The target is the universal stress protein from Roseibacillus.

Target sequence: MKRILAAIDFSDVSSEVLAQTAALAQATGAQVTLVHGIEQLAAFYDIYGYTIPDVTSFETHARQRAQKALEERAQELQLSPDRYQTRVLTGPLVDSLIDCAREIDADLIVLGSHGHGIVARMLLGSTAQRIVNEAVLPSLIVPA

Starting binder sequence: MILTIKEFLESEVEPEVREKVLDRLLEEVGLEEDAKAHYDEENNILIFVDDDFEDVLGFLRVEEDEDEDTYILFLVLQDKNLQIKPYKFEIN

Predicted structure:
């Protein structure tokens, strides 16, 4: 195992995602790419049909805030800086994760079973379900 | 110019609708009526900023339907979990 792609959404499960990723990276010597995905406002404006000044500035600042938060949370990996990288993904989340996994030649995707809008009677959130169905590599689903 | 959400809505919607809007924003988004934002008069939108860094956190815009039966609110925010959340409320 050489490259782990771990995804967090800053929900309650993110700490466990980071802990499981850290344990795997320490046990295997794998490199870690820690990611967080955010929506692109361009798709939002196509749906709502309006233009707002400074939308590009908003998206830039949103990515910067997410990148900073992601770098702060990456400290929980307890890895030296040369053992991990952080990346904010934009666009449709599942497609972005799969594209990122291909780009880095990932061996494993690690993500939480649920995100923020968890329906109590569901076993898996929509992102996790789609990764299990659509990704062509092993996935580790971390429960809440 | 700095306005609260309540002050902005006083010029944008009828009093009866205003209370419904404020309730929806509080209940569904967690936005308090006294939250402050920068009013962009040219584009007639509220711009929410981070108090510490003056970074843009989102926008609120109100449109009235052509028949004036409904108001449409468009809101975009980056939430506390750093997701960009778009909202569209239709209020009669």
């Amino acid at each position: 195992m050489k490259r782990i792609l771990a995804a967090i959404d800053f929900s309650d499960v993110s700490s466990e995602v980071l802990a499981q990723t850290a344990a795997l990276a320490q046990a295997t010597g794998a490199q870690v790419t820690l990611v967080h995905g955010i929506e692109q406002l361009a798709a939002f404006y196509d749906i709502y049909g309006y233009t707002i000044p400074d939308v590009t500035s908003f998206e830039t600042h949103a990515r910067q805030r997410a990148q900073k938060a992601l770098e702060e949370r990456a400290q929980e990996l307890q890895l030296s800086p040369d053992r991990y990288q952080t990346r904010v993904l934009t666009g449709p989340l599942v497609d972005s994760l799969i594209d990122c996994a291909r780009e880095i030649d990932a061996d494993l995707i690690v993500l939480g079973s649920h995100g923020h809008g968890i329906v109590a009677r569901m076993l898996l959130g929509s992102t996790a379900q789609r990764i299990v169905n659509e990704a062509v590599l092993p996935s580790l689903i971390v429960p809440a | 110019m700095i306005l609260t959400i309540k002050e902005f809505l006083e010029s944008e919607v009828e009093p009866e609708v205003r209370e419904k809007v404020l309730d929806r924003l509080l209940e569904e988004v967690g936005l308090e009526e006294d939250a402050k934002a920068h009013y962009d008069e040219e584009n007639n939108i509220l711009i929410f900023v981070d108090d510490d860094f003056e970074d843009v956190l989102g926008f609120l815009r109100v449109e009235e339907d052509e028949d004036e039966d409904t108001y449409i609110l468009f809101l975009v925010l980056q939430d506390k979990n750093l997701q960009i959340k778009p909202y569209k409320f239709e209020i009669n």

Every structure and effect described here is a computed prediction, unconfirmed by experiment.

What happens when the binder takes p.Ile45Leu and p.Arg61Val?

Result: The mutant ranks about level with the baseline, which is the starting design. Both strand positions are peripheral. Ile45 grazes the target's Ile52, and leucine grazes Pro53 instead. Arg61 brushes the target's Tyr50 and Thr51, while valine makes no lasting contact. Little seems to depend on these light touches, and neither change is kept.

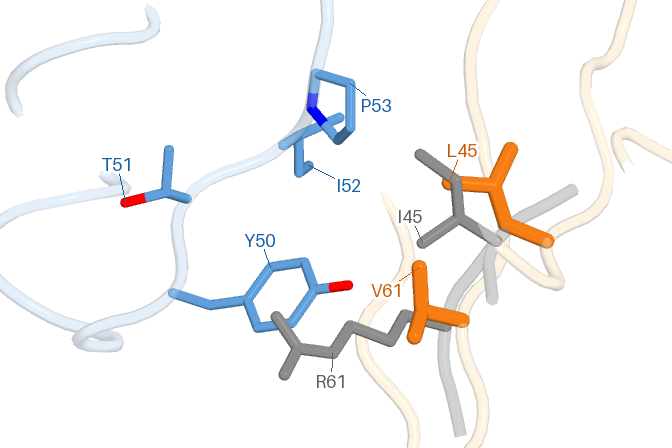
The changes p.Arg61Val and p.Ile45Leu by target residues Tyr50 to Pro53, with old side chains gray, new ones orange and the target blue. In every panel, a dashed line is a polar contact in that particular model; the text goes by what most predictions agree on, which may be fewer bonds.

How does the binder fare with p.Leu57Tyr and p.Ile84Ala?

Result: It ranks lower, with no reliable placement on the target. In the baseline, Leu57 lies against the target's Arg65, and Ile84 fills a hydrophobic patch formed by Ile38, Leu41, Phe58 and Ala62. Alanine may leave that patch underfilled, though the bulkier tyrosine could also be responsible.

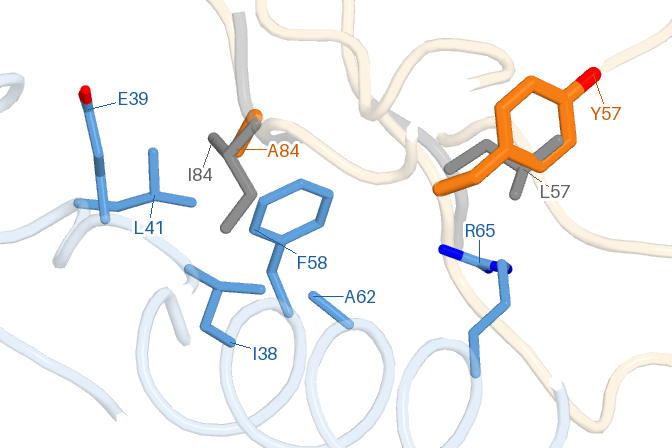
The changes p.Ile84Ala and p.Leu57Tyr with target Ile38, Leu41, Phe58 and Arg65.

What do p.Leu75Lys and p.Gln78His do?

Result: The mutant ranks far lower, and its position on the target is uncertain. Binder Gln78 normally rests on the target's Ala62 and hydrogen bonds to both that residue's backbone and Arg65. A rigid histidine ring may not reproduce this geometry. Leu75 has no steady target contact, so any harm from lysine may come through the binder's own fold.

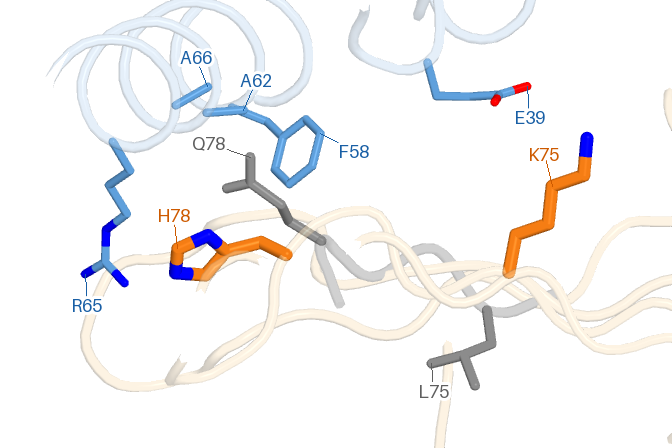
The changes p.Gln78His and p.Leu75Lys near target Phe58, Ala62 and Arg65.

And if p.Gln78His is paired with p.Leu82Ile?

Result: This pair also ranks lower, without a dependable pose. Besides replacing the hydrogen-bonding glutamine, it alters binder Leu82, which packs against the target's Phe10 and Ala66. Isoleucine is similarly hydrophobic but branches nearer the backbone and may fit differently. Histidine is common to both setbacks, which makes it suspect without isolating it.

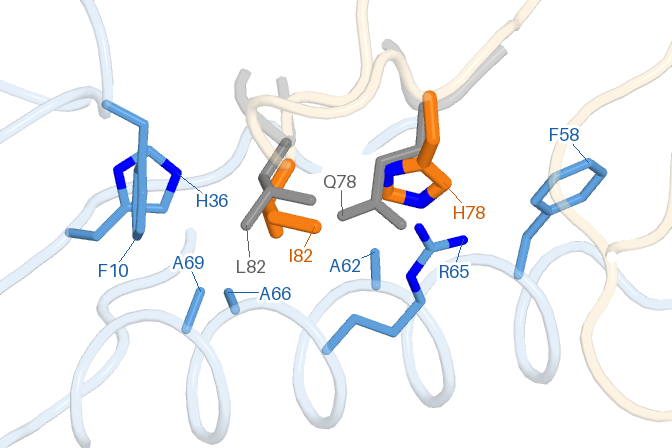
The changes p.Leu82Ile and p.Gln78His with target Phe10, Ala62, Arg65 and Ala66.

Where do p.Gln78Met, p.Leu82Pro and p.Lys88Val leave the design?

Result: They rank lower than the baseline and yield no trustworthy complex. Methionine cannot replace Gln78's hydrogen bonds to the target's Ala62 and Arg65. Proline removes the leucine that meets Phe10 and Ala66, and tends to disrupt strands. Either is a plausible cause, while binder Lys88 has no regular target contact to lose.

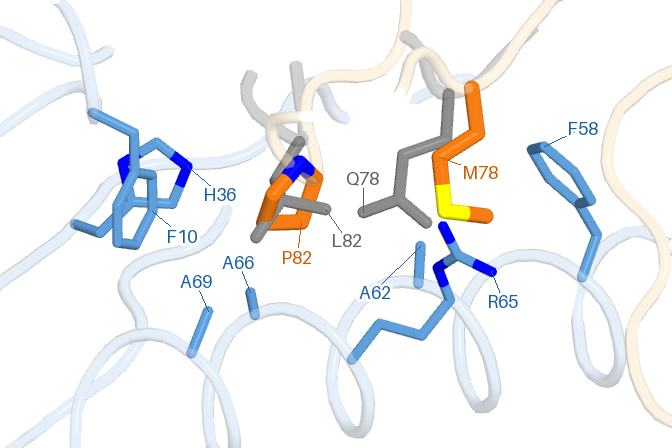
The changes p.Leu82Pro and p.Gln78Met with target Phe10, Ala62, Arg65 and Ala66.

What is the effect of p.Leu57Asp with p.Val76Ile?

Result: The ranking is essentially unchanged, so the baseline stays. Aspartate turns Leu57's packing against the target's Arg65 into a salt bridge, and Ile76 meets the target's Phe44 and Phe58 just as valine does. Arginine offers both a hydrocarbon stem and a charged tip, so one kind of contact may simply substitute for the other.

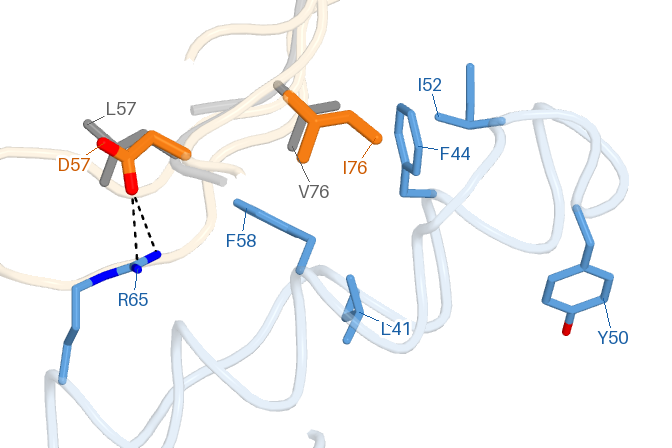
The changes p.Val76Ile and p.Leu57Asp with target Phe44, Phe58 and Arg65.

What if p.Leu57Asp comes with p.Val76Gln and p.Ile84Thr?

Result: The mutant ranks lower and cannot be placed with confidence. Since Asp57 is tolerated in the previous mutant, suspicion falls on the other two changes. Both put polar groups where binder Val76 and Ile84 cover hydrophobic target residues, including Ile38, Phe44 and Phe58, which offer few hydrogen-bonding partners.

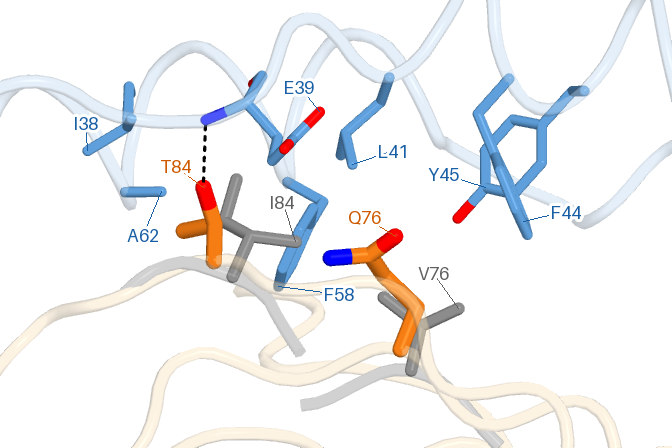
The changes p.Ile84Thr and p.Val76Gln with target Ile38, Leu41, Phe44 and Phe58.

How do p.Ile45Lys and p.Val76Ile compare with the baseline?

Result: They rank about the same and are not kept. Lys45 skims the target's Asp54 instead of Ile52. Ile76 retains the target's Phe58 but trades Phe44 for Tyr48, and binder Asn43 loses its packing on Pro53. Isoleucine again appears to be an even exchange for valine on this aromatic surface.

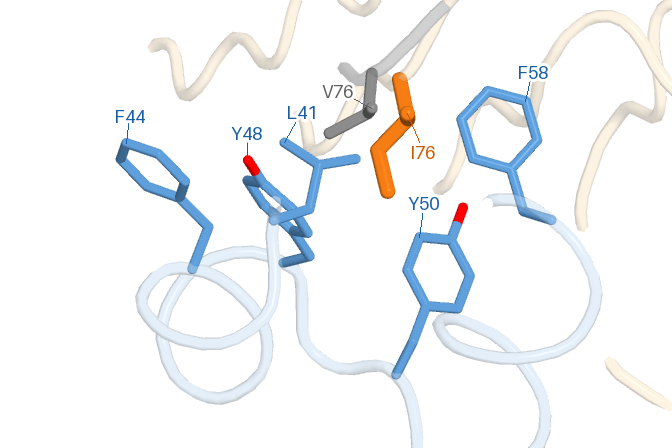
The change p.Val76Ile with target Phe44, Tyr48 and Phe58.

What comes of combining p.Arg61Val, p.Val76Tyr and p.Asn81Phe?

Result: The combination ranks lower, with an unresolved pose. Val61 is tolerated in the first mutant, which points toward the other changes. Phenylalanine cannot make the side-chain hydrogen bond from the binder's loop residue Asn81 to the target's His116. Tyrosine brings a ring and a hydroxyl to Val76's place by the target's Phe44 and Phe58. Their effects cannot be separated.

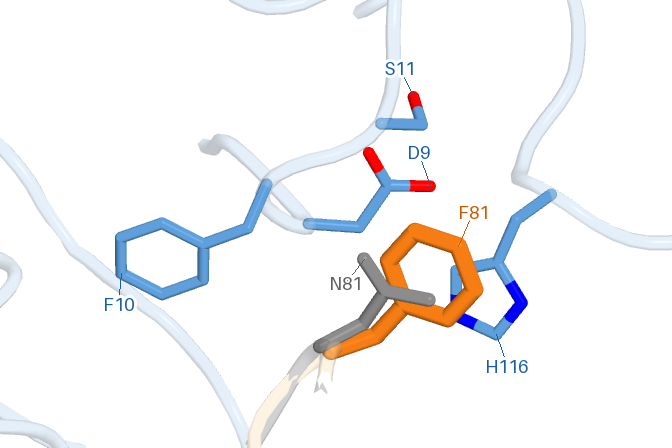
The change p.Asn81Phe near target Asp9, Phe10 and His116.

How does the binder respond to p.Phe74Leu and p.Leu82Arg?

Result: It ranks lower, and no convincing pose emerges. Leucine removes the ring with which Phe74 packs on the target's Tyr48. Arginine puts a charge into Leu82's nonpolar site by the target's Phe10 and Ala66, near the positive Arg65. Either mismatch could explain the drop.

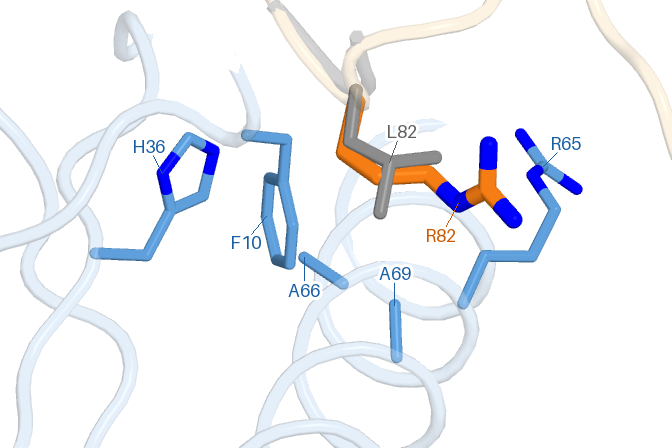
The change p.Leu82Arg with target Phe10, Arg65 and Ala66.

What about p.Val56Phe, p.Phe74Leu and p.Gln83Ile together?

Result: This mutant ranks lower and lacks a reliable pose. Binder Val56 sits in a loop against the target's Phe58, with a backbone hydrogen bond to Arg65, and phenylalanine may crowd it. Isoleucine cannot supply Gln83's hydrogen bonds to the target's His36 and Gly37 backbone. With the ring at binder position 74 also gone, no single cause stands out.

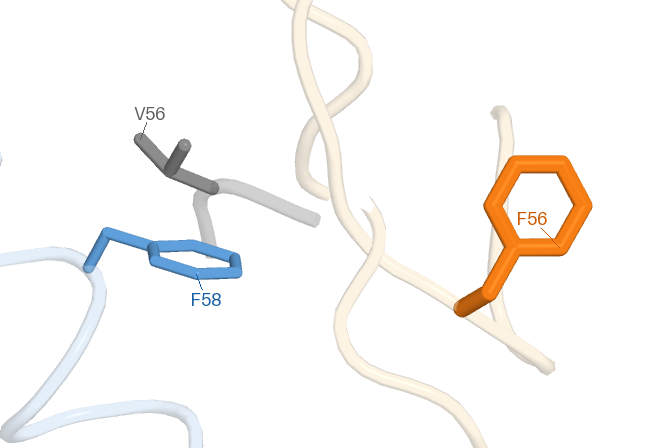
The change p.Val56Phe beside target Phe58, with the mutant laid onto the earlier design's pose.

What follows from p.Thr70Ser and p.Ile84Val?

Result: The mutant ranks higher and becomes the baseline, carrying both changes forward. Binder position 70 has no steady target contact before or after. Val84 stays on the target's Ile38 and Phe58 but gives up Leu41 and Ala62. Valine is still hydrophobic and well suited to a strand, but the contacts do not explain the gain.

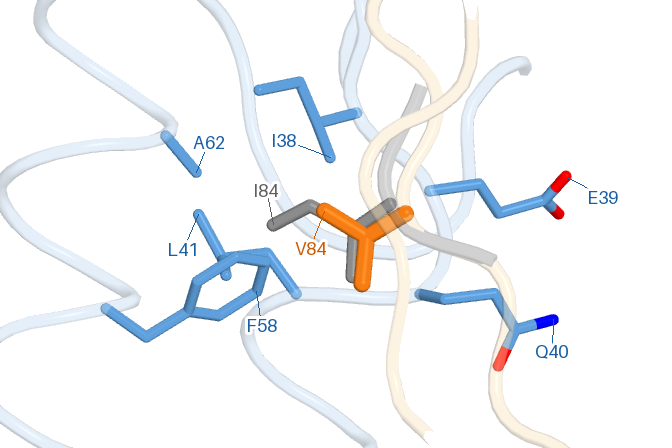
The change p.Ile84Val with target Ile38, Leu41, Phe58 and Ala62.

How do p.Ile47Tyr and p.Val76Phe perform?

Result: They rank higher, and both join the baseline. Where Val76 meets the target's Phe44 and Phe58, phenylalanine also reaches Leu41, Tyr45 and Val55. Tyr47 brushes the target's Asp54, whereas isoleucine has no steady partner. Binder Asn81 gains a hydrogen bond to the Phe10 backbone, and binder Pro86 shifts from Gln40 to Leu41.

Broader hydrophobic coverage is a likely contributor, though the changes are not tested separately. A ring evidently fits at binder position 76, so the earlier tyrosine mutant may suffer from its hydroxyl or its companion changes.

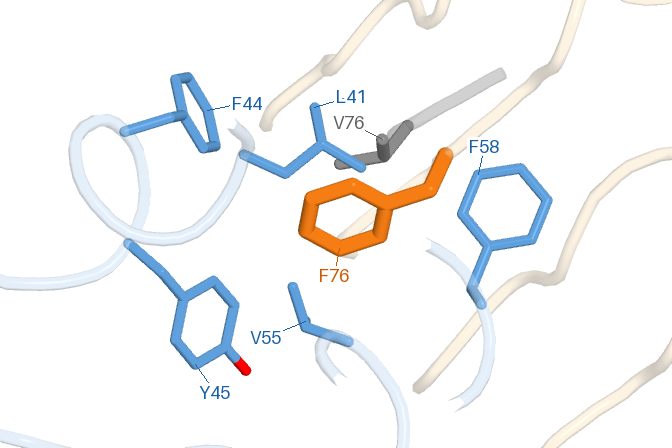
The change p.Val76Phe with target Leu41, Phe44, Tyr45, Val55 and Phe58.

What happens with p.Asp65Asn and p.Gln83Glu?

Result: The mutant ranks far lower. Binder Gln83 hydrogen bonds to the target's Gly37 backbone, whereas glutamate loses that bond and places a negative charge near the target's Asp9. Repulsion is a reasonable explanation, especially as binder position 65 makes no lasting target contact in either form.

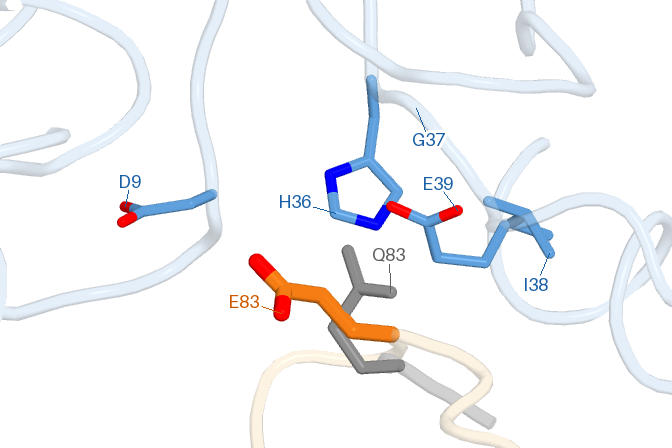
The change p.Gln83Glu with target Asp9, His36 and Gly37.

Where does a mutant with p.Val56Met and p.Asn81Leu rank?

Result: It ranks far lower, with no dependable placement. Binder Asn81 now packs against the target's Phe10 and His116, hydrogen bonding to the backbone of the former and to the latter. Leucine has a similar size but no polar group. Methionine also lengthens the side chain that meets the target's Phe58, so either loop change could be at fault.

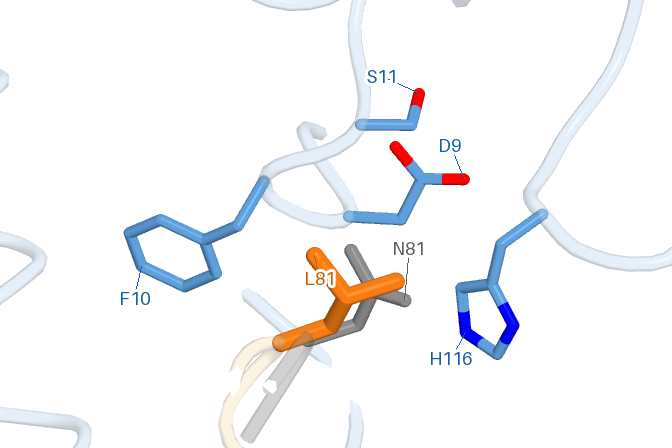
The change p.Asn81Leu with target Asp9, Phe10 and His116.

What if p.Gln83Glu is combined with p.Met1Gly?

Result: The ranking is again far lower, and this time the pose is uncertain. Binder Met1 has no regular target contact, while Gln83 bonds to the target's Gly37 backbone. Two large drops with different companion changes strengthen the inference that glutamate is unwelcome near the target's Asp9.

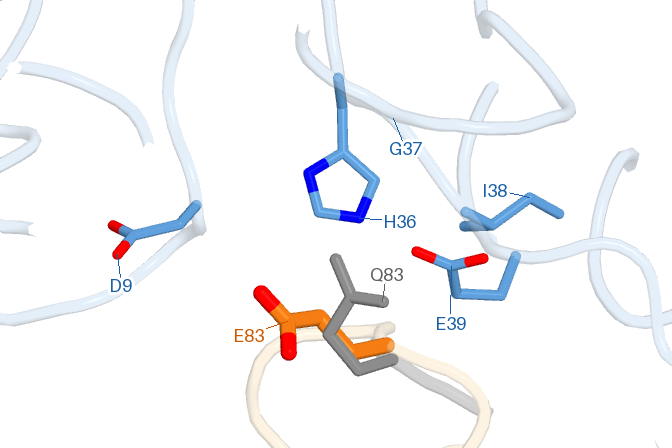
The change p.Gln83Glu near target Asp9, Gly37 and Ile38.

What do p.Arg61His, p.Glu63Val and p.Val84Ile bring?

Result: The mutant ranks far higher, and all three changes are kept. Binder Arg61 only grazes the target's Ile52, but histidine hydrogen bonds to Tyr45 and packs against it and Pro53. Val63 packs on the target's Tyr50, which glutamate merely brushes. In this baseline Val84 meets the target's Ile38, Glu39 and Leu41, and the restored isoleucine trades Glu39 for Phe58.

Elsewhere, binder Ile45 settles on Pro53, Tyr47 bonds to the Asp54 backbone, and Val56 gains Ser57. Binder Phe76 loses Phe58, while Asn81 and Gln83 lose their bonds to the target's backbone. Closer packing around the target's tyrosines may outweigh these losses, but no change can be credited alone.

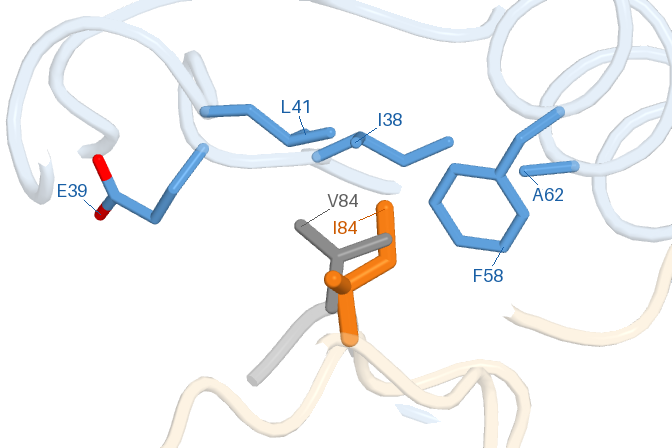
The change p.Val84Ile with target Ile38, Glu39, Leu41 and Phe58.

This last mutant is the best design, ranking far higher than the start with a confidently predicted interface.

Final binder sequence: MILTIKEFLESEVEPEVREKVLDRLLEEVGLEEDAKAHYDEENNILYFVDDDFEDVLGFLHVVEDEDEDSYILFLFLQDKNLQIKPYKFEIN

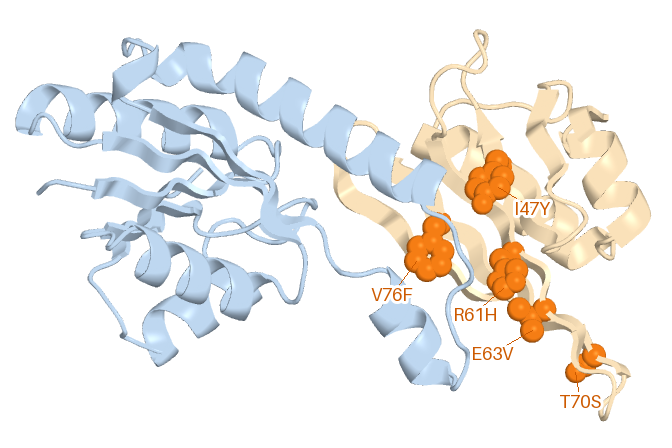
The whole final complex, with the target pale blue, the binder pale orange and side chains that differ from the start as orange spheres.

The predictions favor a broad hydrophobic face over the target's Ile38, Leu41, Phe44, Tyr45, Tyr48 and Phe58, supplied by binder Phe59, Phe74, Phe76 and isoleucine or valine at position 84. Binder His61 and Val63 extend that face across Tyr45, Pro53 and Tyr50, while Val56 and Leu82 cover Phe58 and Phe10 respectively. They also favor neutral amides in the binder: Gln78 bonding to the target's Ala62 and Arg65, and Asn81 and Gln83 beside His116.

Although changes are always tested in groups, the predictions argue against replacing those amides, enlarging Val56, or putting tiny, polar or charged side chains at binder positions 76, 82 and 84. The clearest thing to avoid is a negative charge at binder position 83, next to the target's Asp9.